# Side-chain replacements in a minibinder against a DUF2116 Zn-ribbon protein

The target was a DUF2116 family Zn-ribbon domain-containing protein.

Target sequence: MKNCLECNEKIIGREDKKFCSDGCRNAYNNKINKDSTNLMRNINNKLRKNYRILSDLNPEGKGKISRTKLLSKGFDFEFFTSVLITKTGNTYYFLYDQGYRILEDDYYMLVKKEN

Starting binder sequence: MRRILRRLLRMLERRADADGERFRFAQRYVRRLLAKPEVTDEDMVELADLLEIWGLDEYIPVVNQ

The predicted pose of the binder on its target:
């Protein structure tokens, strides 16, 4: 006597049958995959939002903006894709090809990287 | 510093692909520096960083000359 892995109802059929229907099999597999893809999706959403914010604020390839303005747009400083330390010793944080450097007085220099 | 920047601007404008986005960024930035009443050492450090970021390392001016 076997029970469906998803709905826990009795299964009628072959001994190797694990689900009572295709619907239960799909629901079960979706639950297992959802937790791992939710983490990646949430991180990717943060990265994409940050990228869009920088891209919108810096269409000319070099700009300057306050920390308050970035935060008001929803920018999250915990999420970036790479760090560049230039030959002069300055540190730039990048969301793909859109980056920033910390300036004085809570300002940020915005830069666009050439691909 | 201004003479060095004017020379840099001419070099950037003469490139066969001078209409490329990275060259437009560099030209605009150098013109902005030339419009300032004074160009500082900090400005030249920032220019060096930006040229590196834009893949134009060969155009970074020699700061001590």
């Amino acid at each position: 006597m076997k029970n469906c892995l998803e709905c826990n109802e009795k299964i009628i059929g072959r001994e190797d049958k694990k689900f009572c229907s295709d619907g239960c099999r799909n629901a079960y597999n979706n639950k297992i995959n959802k937790d791992s893809t939710n983490l990646m999706r949430n991180i990717n959403n943060k990265l994409r939002k940050n990228y869009r914010i920088l891209s919108d604020l810096n269409p000319e390839g070099k700009g300057k903006i306050s920390r308050t303005k970035l935060l008001s747009k929803g920018f999250d400083f915990e999420f970036f894709t790479s760090v560049l330390i230039t030959k002069t010793g300055n540190t730039y944080y990048f969301l793909y090809d859109q980056g920033y450097r910390i300036l004085e007085d809570d300002y940020y220099m915005l830069v666009k990287k050439e691909n | 510093m201004r003479r060095i920047l004017r020379r840099l601007l001419r070099m950037l404008e003469r490139r066969a692909d001078a209409d490329g986005e990275r060259f437009r960024f560099a030209q605009r930035y150098v013109r902005r520096l030339l419009a300032k009443p004074e160009v500082t050492d900090e400005d030249m450090v920032e220019l060096a960083d930006l040229l590196e970021i834009w893949g134009l390392d060969e155009y970074i001016p020699v700061v001590n000359q």

All structures, and whether binding rose or fell, were predicted by computation and never checked by experiment.

## 1. Arg22 to Ala, Ile53 to Tyr

The starting binder was the first reference, meaning the best design so far, on which a step was built and against which it was judged. Changing its Arg22 to Ala and Ile53 to Tyr sent computed binding far down, and neither replacement was kept.

Arg22, in helix 2, had rested against target Glu114. Ile53, in helix 3, had sat among target Tyr92, Phe94, Val111 and Lys113. The variant could not be placed reliably on the target. Tyrosine may have been too bulky for that largely nonpolar site, although the replacements were not tested apart.

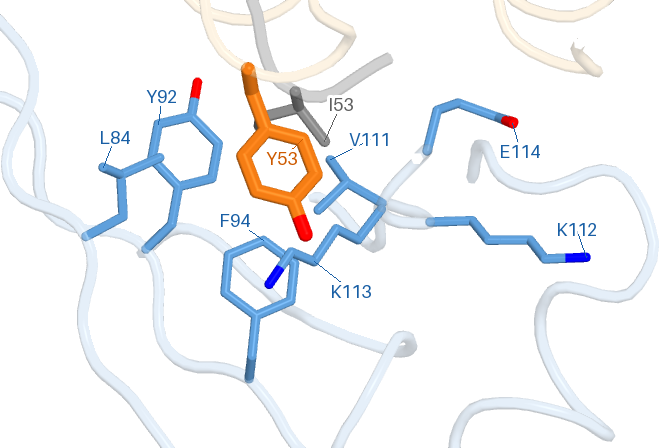
Ile53 to Tyr, with the old side chain in gray, the new one in orange, and target residues including Tyr92, Phe94 and Val111 in blue. Throughout, dashed lines are the polar contacts of just the one model drawn; some don't hold up in repeat predictions, and the text doesn't count them.

## 2. Glu21 to Thr, Glu46 to Asn

With Glu21 changed to Thr and Glu46 to Asn, the binder ranked about the same, so the reference stayed.

In helix 2, Thr21 gave up a salt bridge with target Lys112 and lay against target Glu114, whose negative charge had been close to that of the old glutamate. In helix 3, Asn46 exchanged a salt bridge with target Lys62 for a hydrogen bond to target Arg101. Relief of repulsion and a new hydrogen bond may have offset the lost charge pairs.

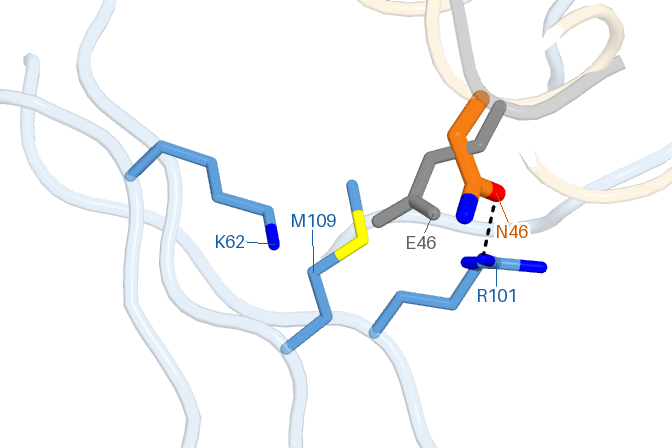
Glu46 to Asn beside target Lys62, Arg101 and Met109.

## 3. Glu52 to His

The single replacement Glu52 to His, in binder helix 3, was predicted to impair binding and was dropped.

Glu52 had lain along target Thr86 and Lys87 and hydrogen-bonded to the Lys87 backbone. Histidine touched target Leu84 instead, and the salt bridge from binder Asp57 to target Lys87 also disappeared. A looser hold on this target loop probably explained the decline.

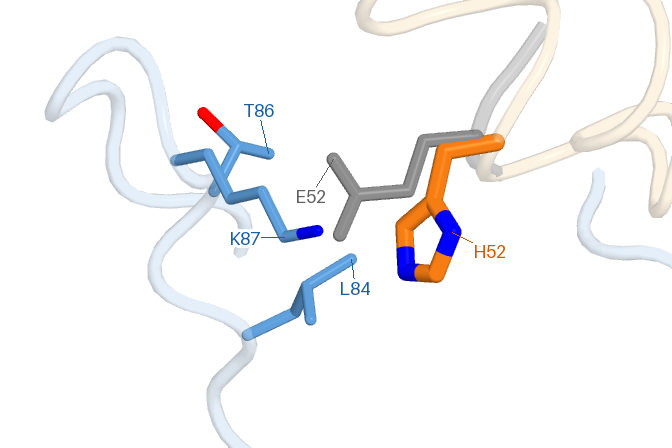
Glu52 to His near target Leu84, Thr86 and Lys87.

## 4. Glu46 to Asp, Ala48 to Glu

Two replacements in binder helix 3, Glu46 to Asp and Ala48 to Glu, raised computed binding. This variant became the reference.

The shorter Asp46 paired with target Arg101 in place of Lys62 and stayed against target Met109. Binder Asp49 gained a salt bridge to the same arginine. Glu48 reached far enough to lie against target Thr88, which alanine had only grazed. Either the acidic cluster around the arginine or the fuller contact with the loop could have supplied the gain.

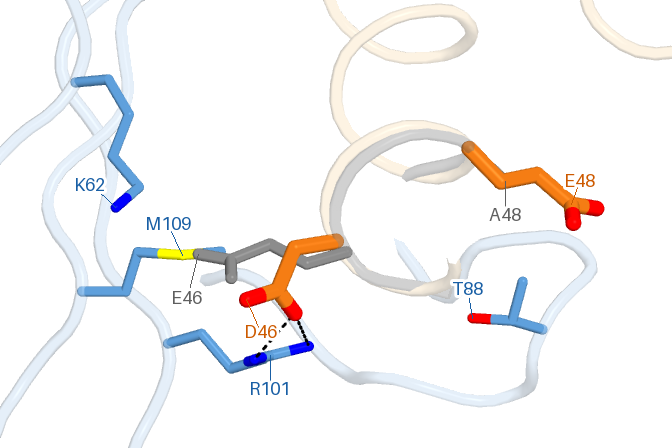
Glu46 to Asp and Ala48 to Glu with target Lys62, Thr88, Arg101 and Met109.

## 5. Asp49 to Ser, Glu52 to His, Trp54 to His

This step changed Asp49 to Ser, Glu52 to His and Trp54 to His, all in binder helix 3. The variant ranked far worse and was discarded.

No dependable bound structure emerged. In the reference, Asp49 had hydrogen-bonded to target Thr86, Thr88, Asn90 and Tyr92 and paired with Arg101, a network that a short, neutral serine was unlikely to sustain. Glu52 and Trp54 had bonded to the target backbone at Lys87 and Lys112, respectively. His52 had already been unfavorable alone, so the loss could not be assigned to Ser49 only.

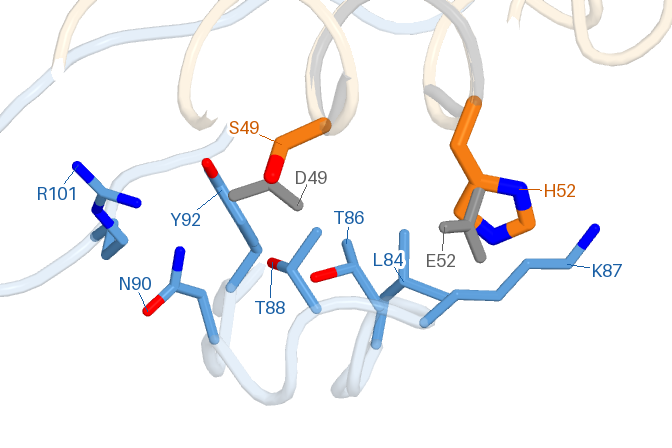
Asp49 to Ser and Glu52 to His, overlaid on the reference pose, near target Thr86, Lys87, Thr88, Asn90, Tyr92 and Arg101.

## 6. Arg22 to Asn, Asp57 to Glu, Asn64 to Gln

Together, Arg22 to Asn in binder helix 2 and Asp57 to Glu and Asn64 to Gln in helix 4 were predicted to improve binding. All three entered the reference.

Asn22 touched target Glu114, as arginine had. Glu57 did not keep the aspartate's salt bridge with target Lys87, and position 64 had no lasting contact before or after. Binder Ile53 also lost its contact with target Phe94. These changes did not account for the improvement.

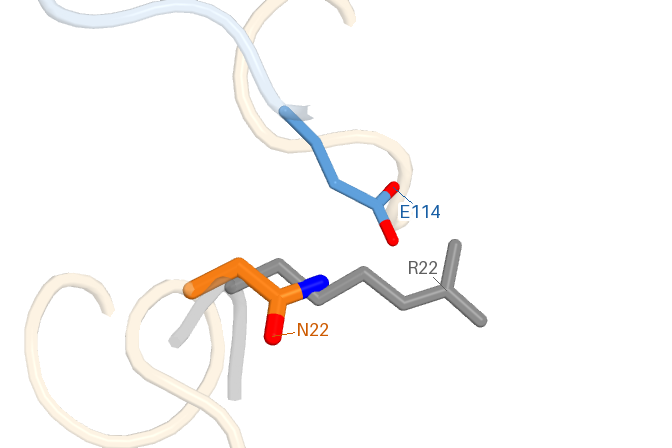
Arg22 to Asn next to target Glu114.

## 7. Phe25 to Asp, Asp46 to Glu, Glu52 to Gln

When binder Phe25 was changed to Asp, Asp46 back to Glu and Glu52 to Gln, computed binding went down. The reference was retained.

The ring of Phe25, in helix 2, had covered target Glu60, Gly61 and Lys112. Aspartate lost that packing and brought a negative charge near target Glu114. Glu46 returned to target Lys62, and neither it nor binder Asp49 paired with target Arg101. Gln52 preserved the glutamate's contacts, which made the other two replacements the likelier causes.

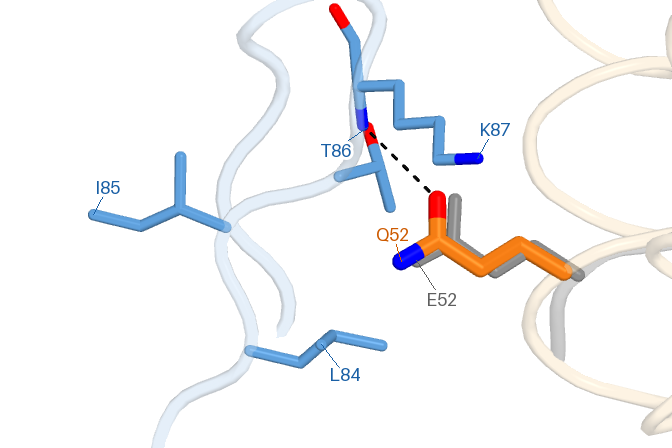
Glu52 to Gln alongside target Leu84, Ile85, Thr86 and Lys87.

## 8. Arg32 to Glu

Arg32 to Glu reversed a charge in binder helix 2. The variant ranked better and became the reference.

Arg32 had formed a salt bridge with target Glu60, whereas Glu32 made no persistent contact. The gain belonged to this replacement alone, yet direct contacts did not explain it. One possibility was that a more negative binder surface suited the lysine-rich face of the target at longer range.

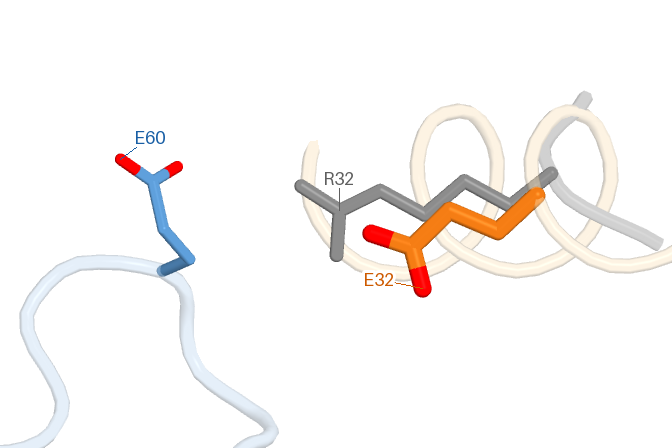
Arg32 to Glu shown with target Glu60.

## 9. Asp46 to Leu, Ile53 to Leu

Changing Asp46 to Leu and Ile53 to Leu in binder helix 3 left computed binding about level, and the pair was not adopted.

Leu46 stayed against target Met109, but the salt bridges from binder positions 46 and 49 to target Arg101 were lost. Leu53 kept the isoleucine's contacts and added target Leu84 and Phe94, while binder Glu32 paired with target Lys62. These gains may have balanced the losses, or the arginine pairing may have mattered little.

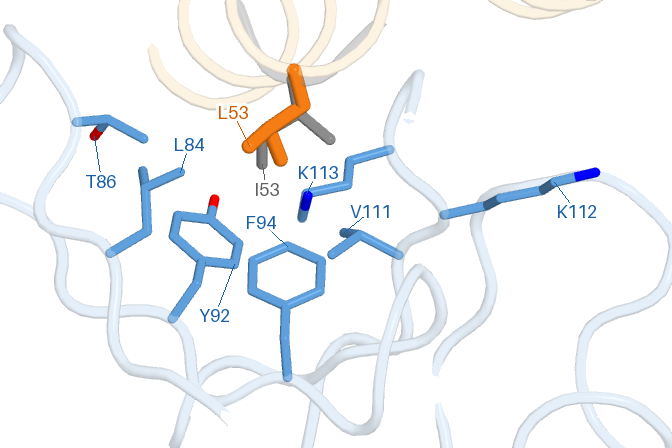
Ile53 to Leu among target residues including Leu84, Tyr92, Phe94 and Val111.

## 10. Glu48 to Tyr, Ile53 to Phe

Glu48 to Tyr and Ile53 to Phe put two aromatic rings on binder helix 3. They were predicted to impair binding severely and were rejected.

Glu48 had leaned on target Thr88, and Ile53 on target Tyr92, Val111 and Lys113. The variant's placement was too uncertain to assign new contacts. As in step 1, a ring at position 53 accompanied a large loss, whereas leucine had been tolerated. This suggested a size or shape limit, though neither ring was tested alone.

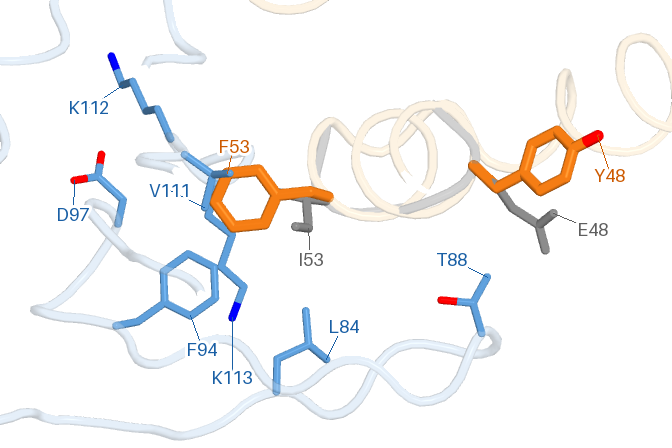
Ile53 to Phe and Glu48 to Tyr, superimposed on the reference pose, near target Leu84, Thr88, Phe94 and Val111.

## 11. Glu52 to Gln, Trp54 to Gln

A binder carrying Glu52 to Gln and Trp54 to Gln in helix 3 ranked roughly level with the reference and did not displace it.

Gln52 held the same contacts with target Thr86 and the Lys87 backbone, suggesting that a charge was not required there. Gln54 lost the tryptophan's packing against target Gly61 and Lys62, but kept the hydrogen bond to the Lys112 backbone and added another to that of Glu114. Polar contacts may thus have compensated for the missing ring.

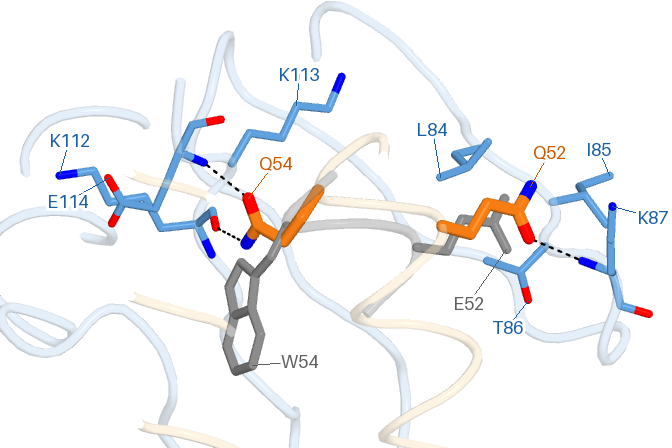
Trp54 to Gln and Glu52 to Gln with target residues including Thr86, Lys87, Lys112 and Glu114.

## 12. Ile4 to Thr, Asp19 to Arg, Gln27 to Lys

Ile4 to Thr and Asp19 to Arg in binder helix 1, with Gln27 to Lys in helix 2, made little difference to computed binding. None was carried forward.

These positions had no stable contact with the target in either design, which fitted the neutral result. A salt bridge appeared between binder Arg24 and target Glu60 without evident benefit.

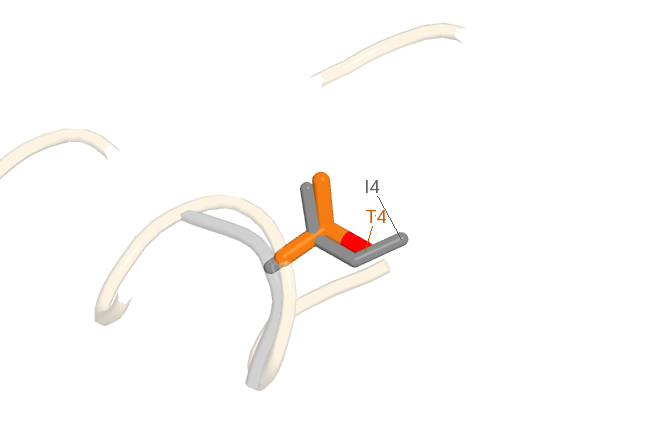
Ile4 to Thr, with no target residue near enough to be shown.

## 13. Ile4 to Thr, Ala16 to Pro, Tyr29 to Val

The binder replacements Ile4 to Thr, Ala16 to Pro and Tyr29 to Val left the ranking essentially unchanged, and the reference stood.

Positions 4 and 16, in helix 1, remained off the interface, and even proline, which often disrupts helices, carried no apparent cost. In helix 2, Val29 touched target Lys62 as tyrosine had, so a smaller side chain seemed sufficient.

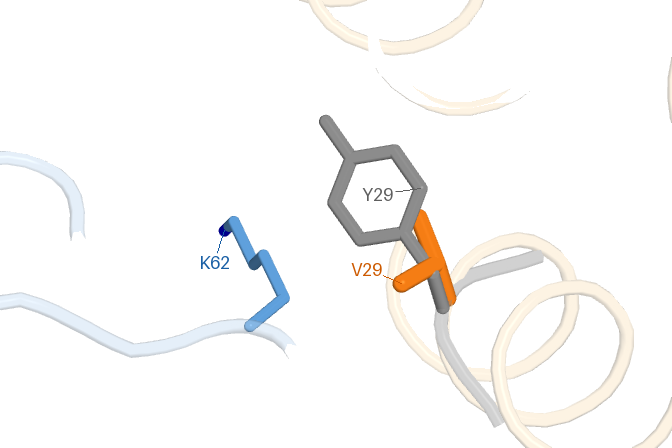
Tyr29 to Val beside target Lys62.

## 14. Arg28 to Tyr, Glu48 to Ile, Glu52 to Ala

After binder Arg28 was changed to Tyr, Glu48 to Ile and Glu52 to Ala, computed binding fell steeply. The variant was set aside.

It had no trustworthy position on the target. Arg28, in helix 2, had formed a salt bridge with target Glu60, Glu48 had contacted target Thr88, and Glu52 had bonded to the target Lys87 backbone. Tyrosine could not supply the charge, nor alanine the hydrogen bond, so the binder may have lost its hold on two target loops at once.

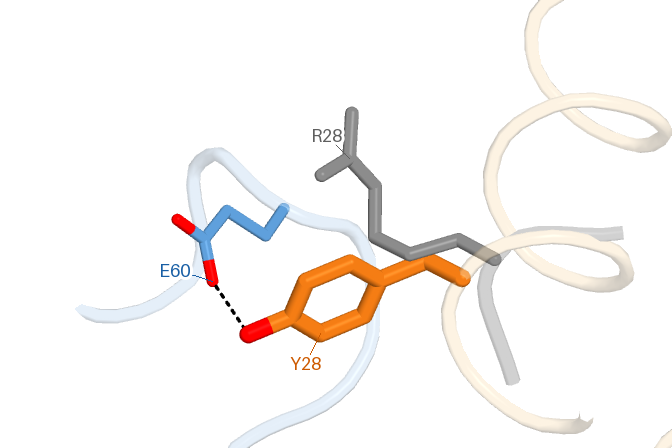
Arg28 to Tyr near target Glu60.

## 15. Glu21 to Arg, Arg28 to Tyr, Glu52 to Ala

Here Glu21 to Arg accompanied Arg28 to Tyr and Glu52 to Ala. This binder also ranked far worse than the reference and was not kept.

Arg21 found a salt bridge with target Asp97 but placed a positive charge near target Lys112, the glutamate's former partner. Tyr28 only brushed target Glu60, and Ala52 no longer held target Thr86 or Lys87. The replacements shared with step 14 were plausible causes, although their separate effects remained unknown.

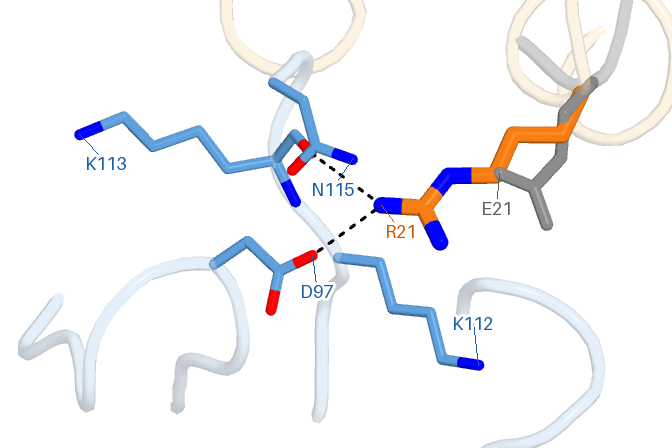
Glu21 to Arg with target Asp97, Lys112, Lys113 and Asn115.

## 16. Leu50 to Lys, Glu57 to Met

Leu50 to Lys in binder helix 3 and Glu57 to Met in helix 4 were predicted to impair binding greatly, so the reference remained.

Leu50 had nestled against target Lys62 and Val111. Lysine made only glancing contacts with target Gly61, Met109, Leu110 and Val111, and binder Phe25, Arg28 and Tyr29 each lost some packing. Met57 gained contact with target Lys87. A charge on a mostly nonpolar patch, near a target lysine, was the more likely source of the loss, but it was not isolated.

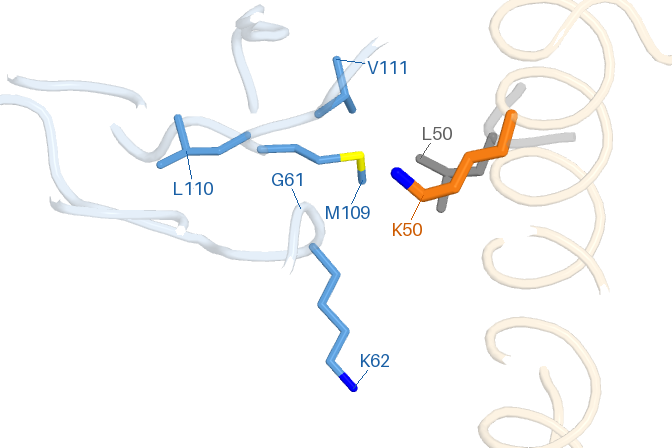
Leu50 to Lys facing target Gly61, Lys62, Met109, Leu110 and Val111.

## 17. Arg2 to Glu, Asn22 to Gly

With Arg2 to Glu and Asn22 to Gly in the binder, computed binding held about steady. Neither was adopted.

Position 2, in helix 1, did not engage the target with either charge. Asn22 made only marginal contact with target Glu114 in this reference, and Gly22 formed a backbone hydrogen bond to that residue. The asparagine side chain therefore appeared to contribute little directly.

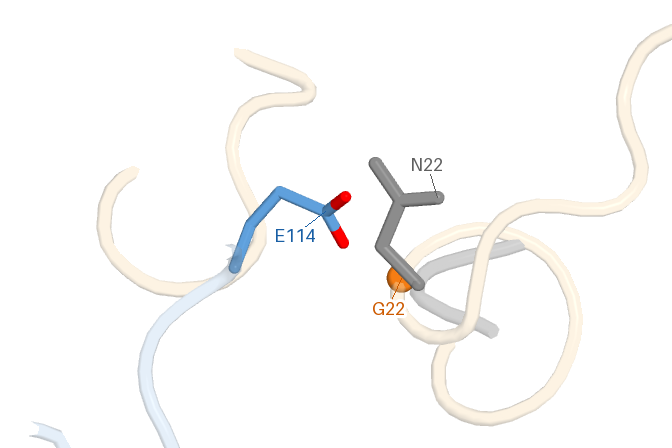
Asn22 to Gly next to target Glu114.

## 18. Tyr29 to Val

Tested alone, Tyr29 to Val in binder helix 2 ranked on a par with the reference, which kept its tyrosine.

Valine again maintained the contact with target Lys62, and binder Arg28 gained hydrogen bonds to the target backbone at Glu60 and Lys62. In agreement with step 13, the aromatic ring seemed dispensable.

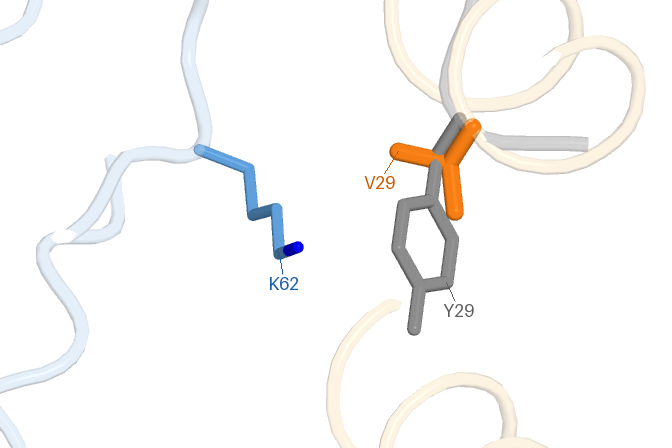
Tyr29 to Val shown with target Lys62.

## 19. Val45 to Pro, Glu52 to Asp

Val45 to Pro and Glu52 to Asp, both in binder helix 3, drove computed binding sharply down and were discarded.

Pro45 scarcely reached target Thr88, against which valine had rested. Asp52 still touched target Thr86 and bonded to the Lys87 backbone. Farther along, binder Ile53 lost its backbone hydrogen bond with target Glu114, and binder Trp54 came away from target Lys62. Proline may have distorted the helix, or the shorter aspartate may have pulled it out of position.

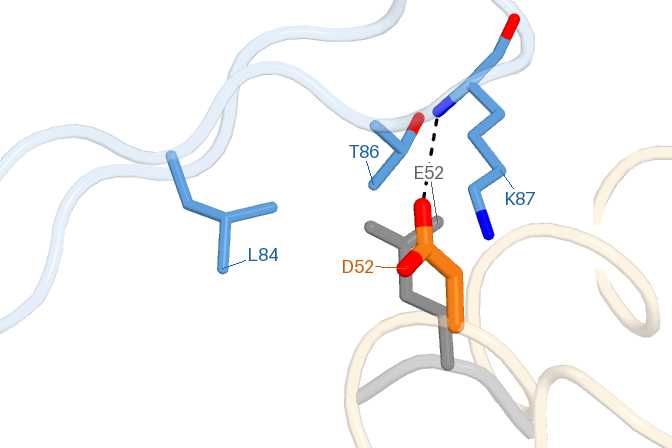
Glu52 to Asp near target Leu84, Thr86 and Lys87.

## The resulting design

The best design was the reference established in step 8, which ranked far better than the start. It carried Arg22 to Asn, Arg32 to Glu, Glu46 to Asp, Ala48 to Glu, Asp57 to Glu and Asn64 to Gln. Its interface, formed by helices 2 and 3, was predicted with confidence.

Final binder sequence: MRRILRRLLRMLERRADADGENFRFAQRYVRELLAKPEVTDEDMVDLEDLLEIWGLEEYIPVVQQ

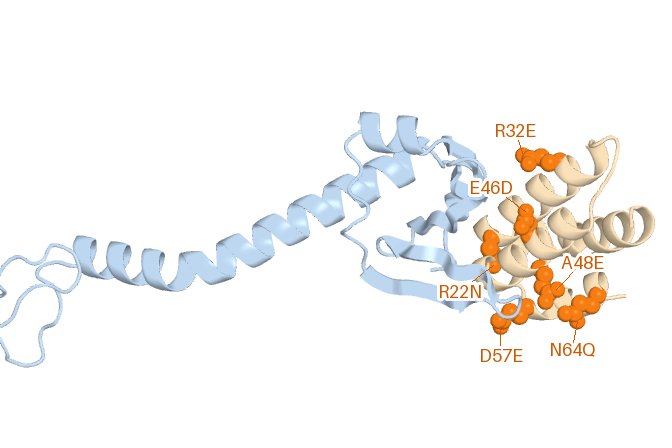
The whole final complex, with the target in pale blue, the binder in pale orange and side chains that differ from the start as orange spheres.

## What the predictions favored

Binder helix 3 carried most of the modelled interface. The favored designs had Asp49 at the center of a polar network with target Thr86, Thr88, Asn90, Tyr92 and Arg101. Beside it, they had aliphatic side chains over target Val111 and its neighbors: leucine at binder position 50, and isoleucine or leucine at 53. Position 52 suited glutamate or glutamine, both of which bonded to the target Lys87 backbone. Binder Val45 and Glu48 lay against target Thr88. Asp46 and Glu48 helped as a pair, although position 46 also accepted neutral residues in combined replacements.

On helix 2, the predictions favored keeping Phe25 over target Glu60, Gly61 and Lys112, and Arg28 paired with target Glu60. Glutamate was preferred to arginine at binder position 32 despite a lost salt bridge. Valine was tolerated at 29, as was glutamine at 54 in helix 3, where it preserved the hydrogen bond to the target backbone.

The predictions argued directly against histidine at binder position 52. Other choices to avoid were inferred from combined replacements and were less certain: aromatic rings at 53, lysine at 50, serine at 49, aspartate at 25, tyrosine at 28 with alanine at 52, and proline at 45 with aspartate at 52.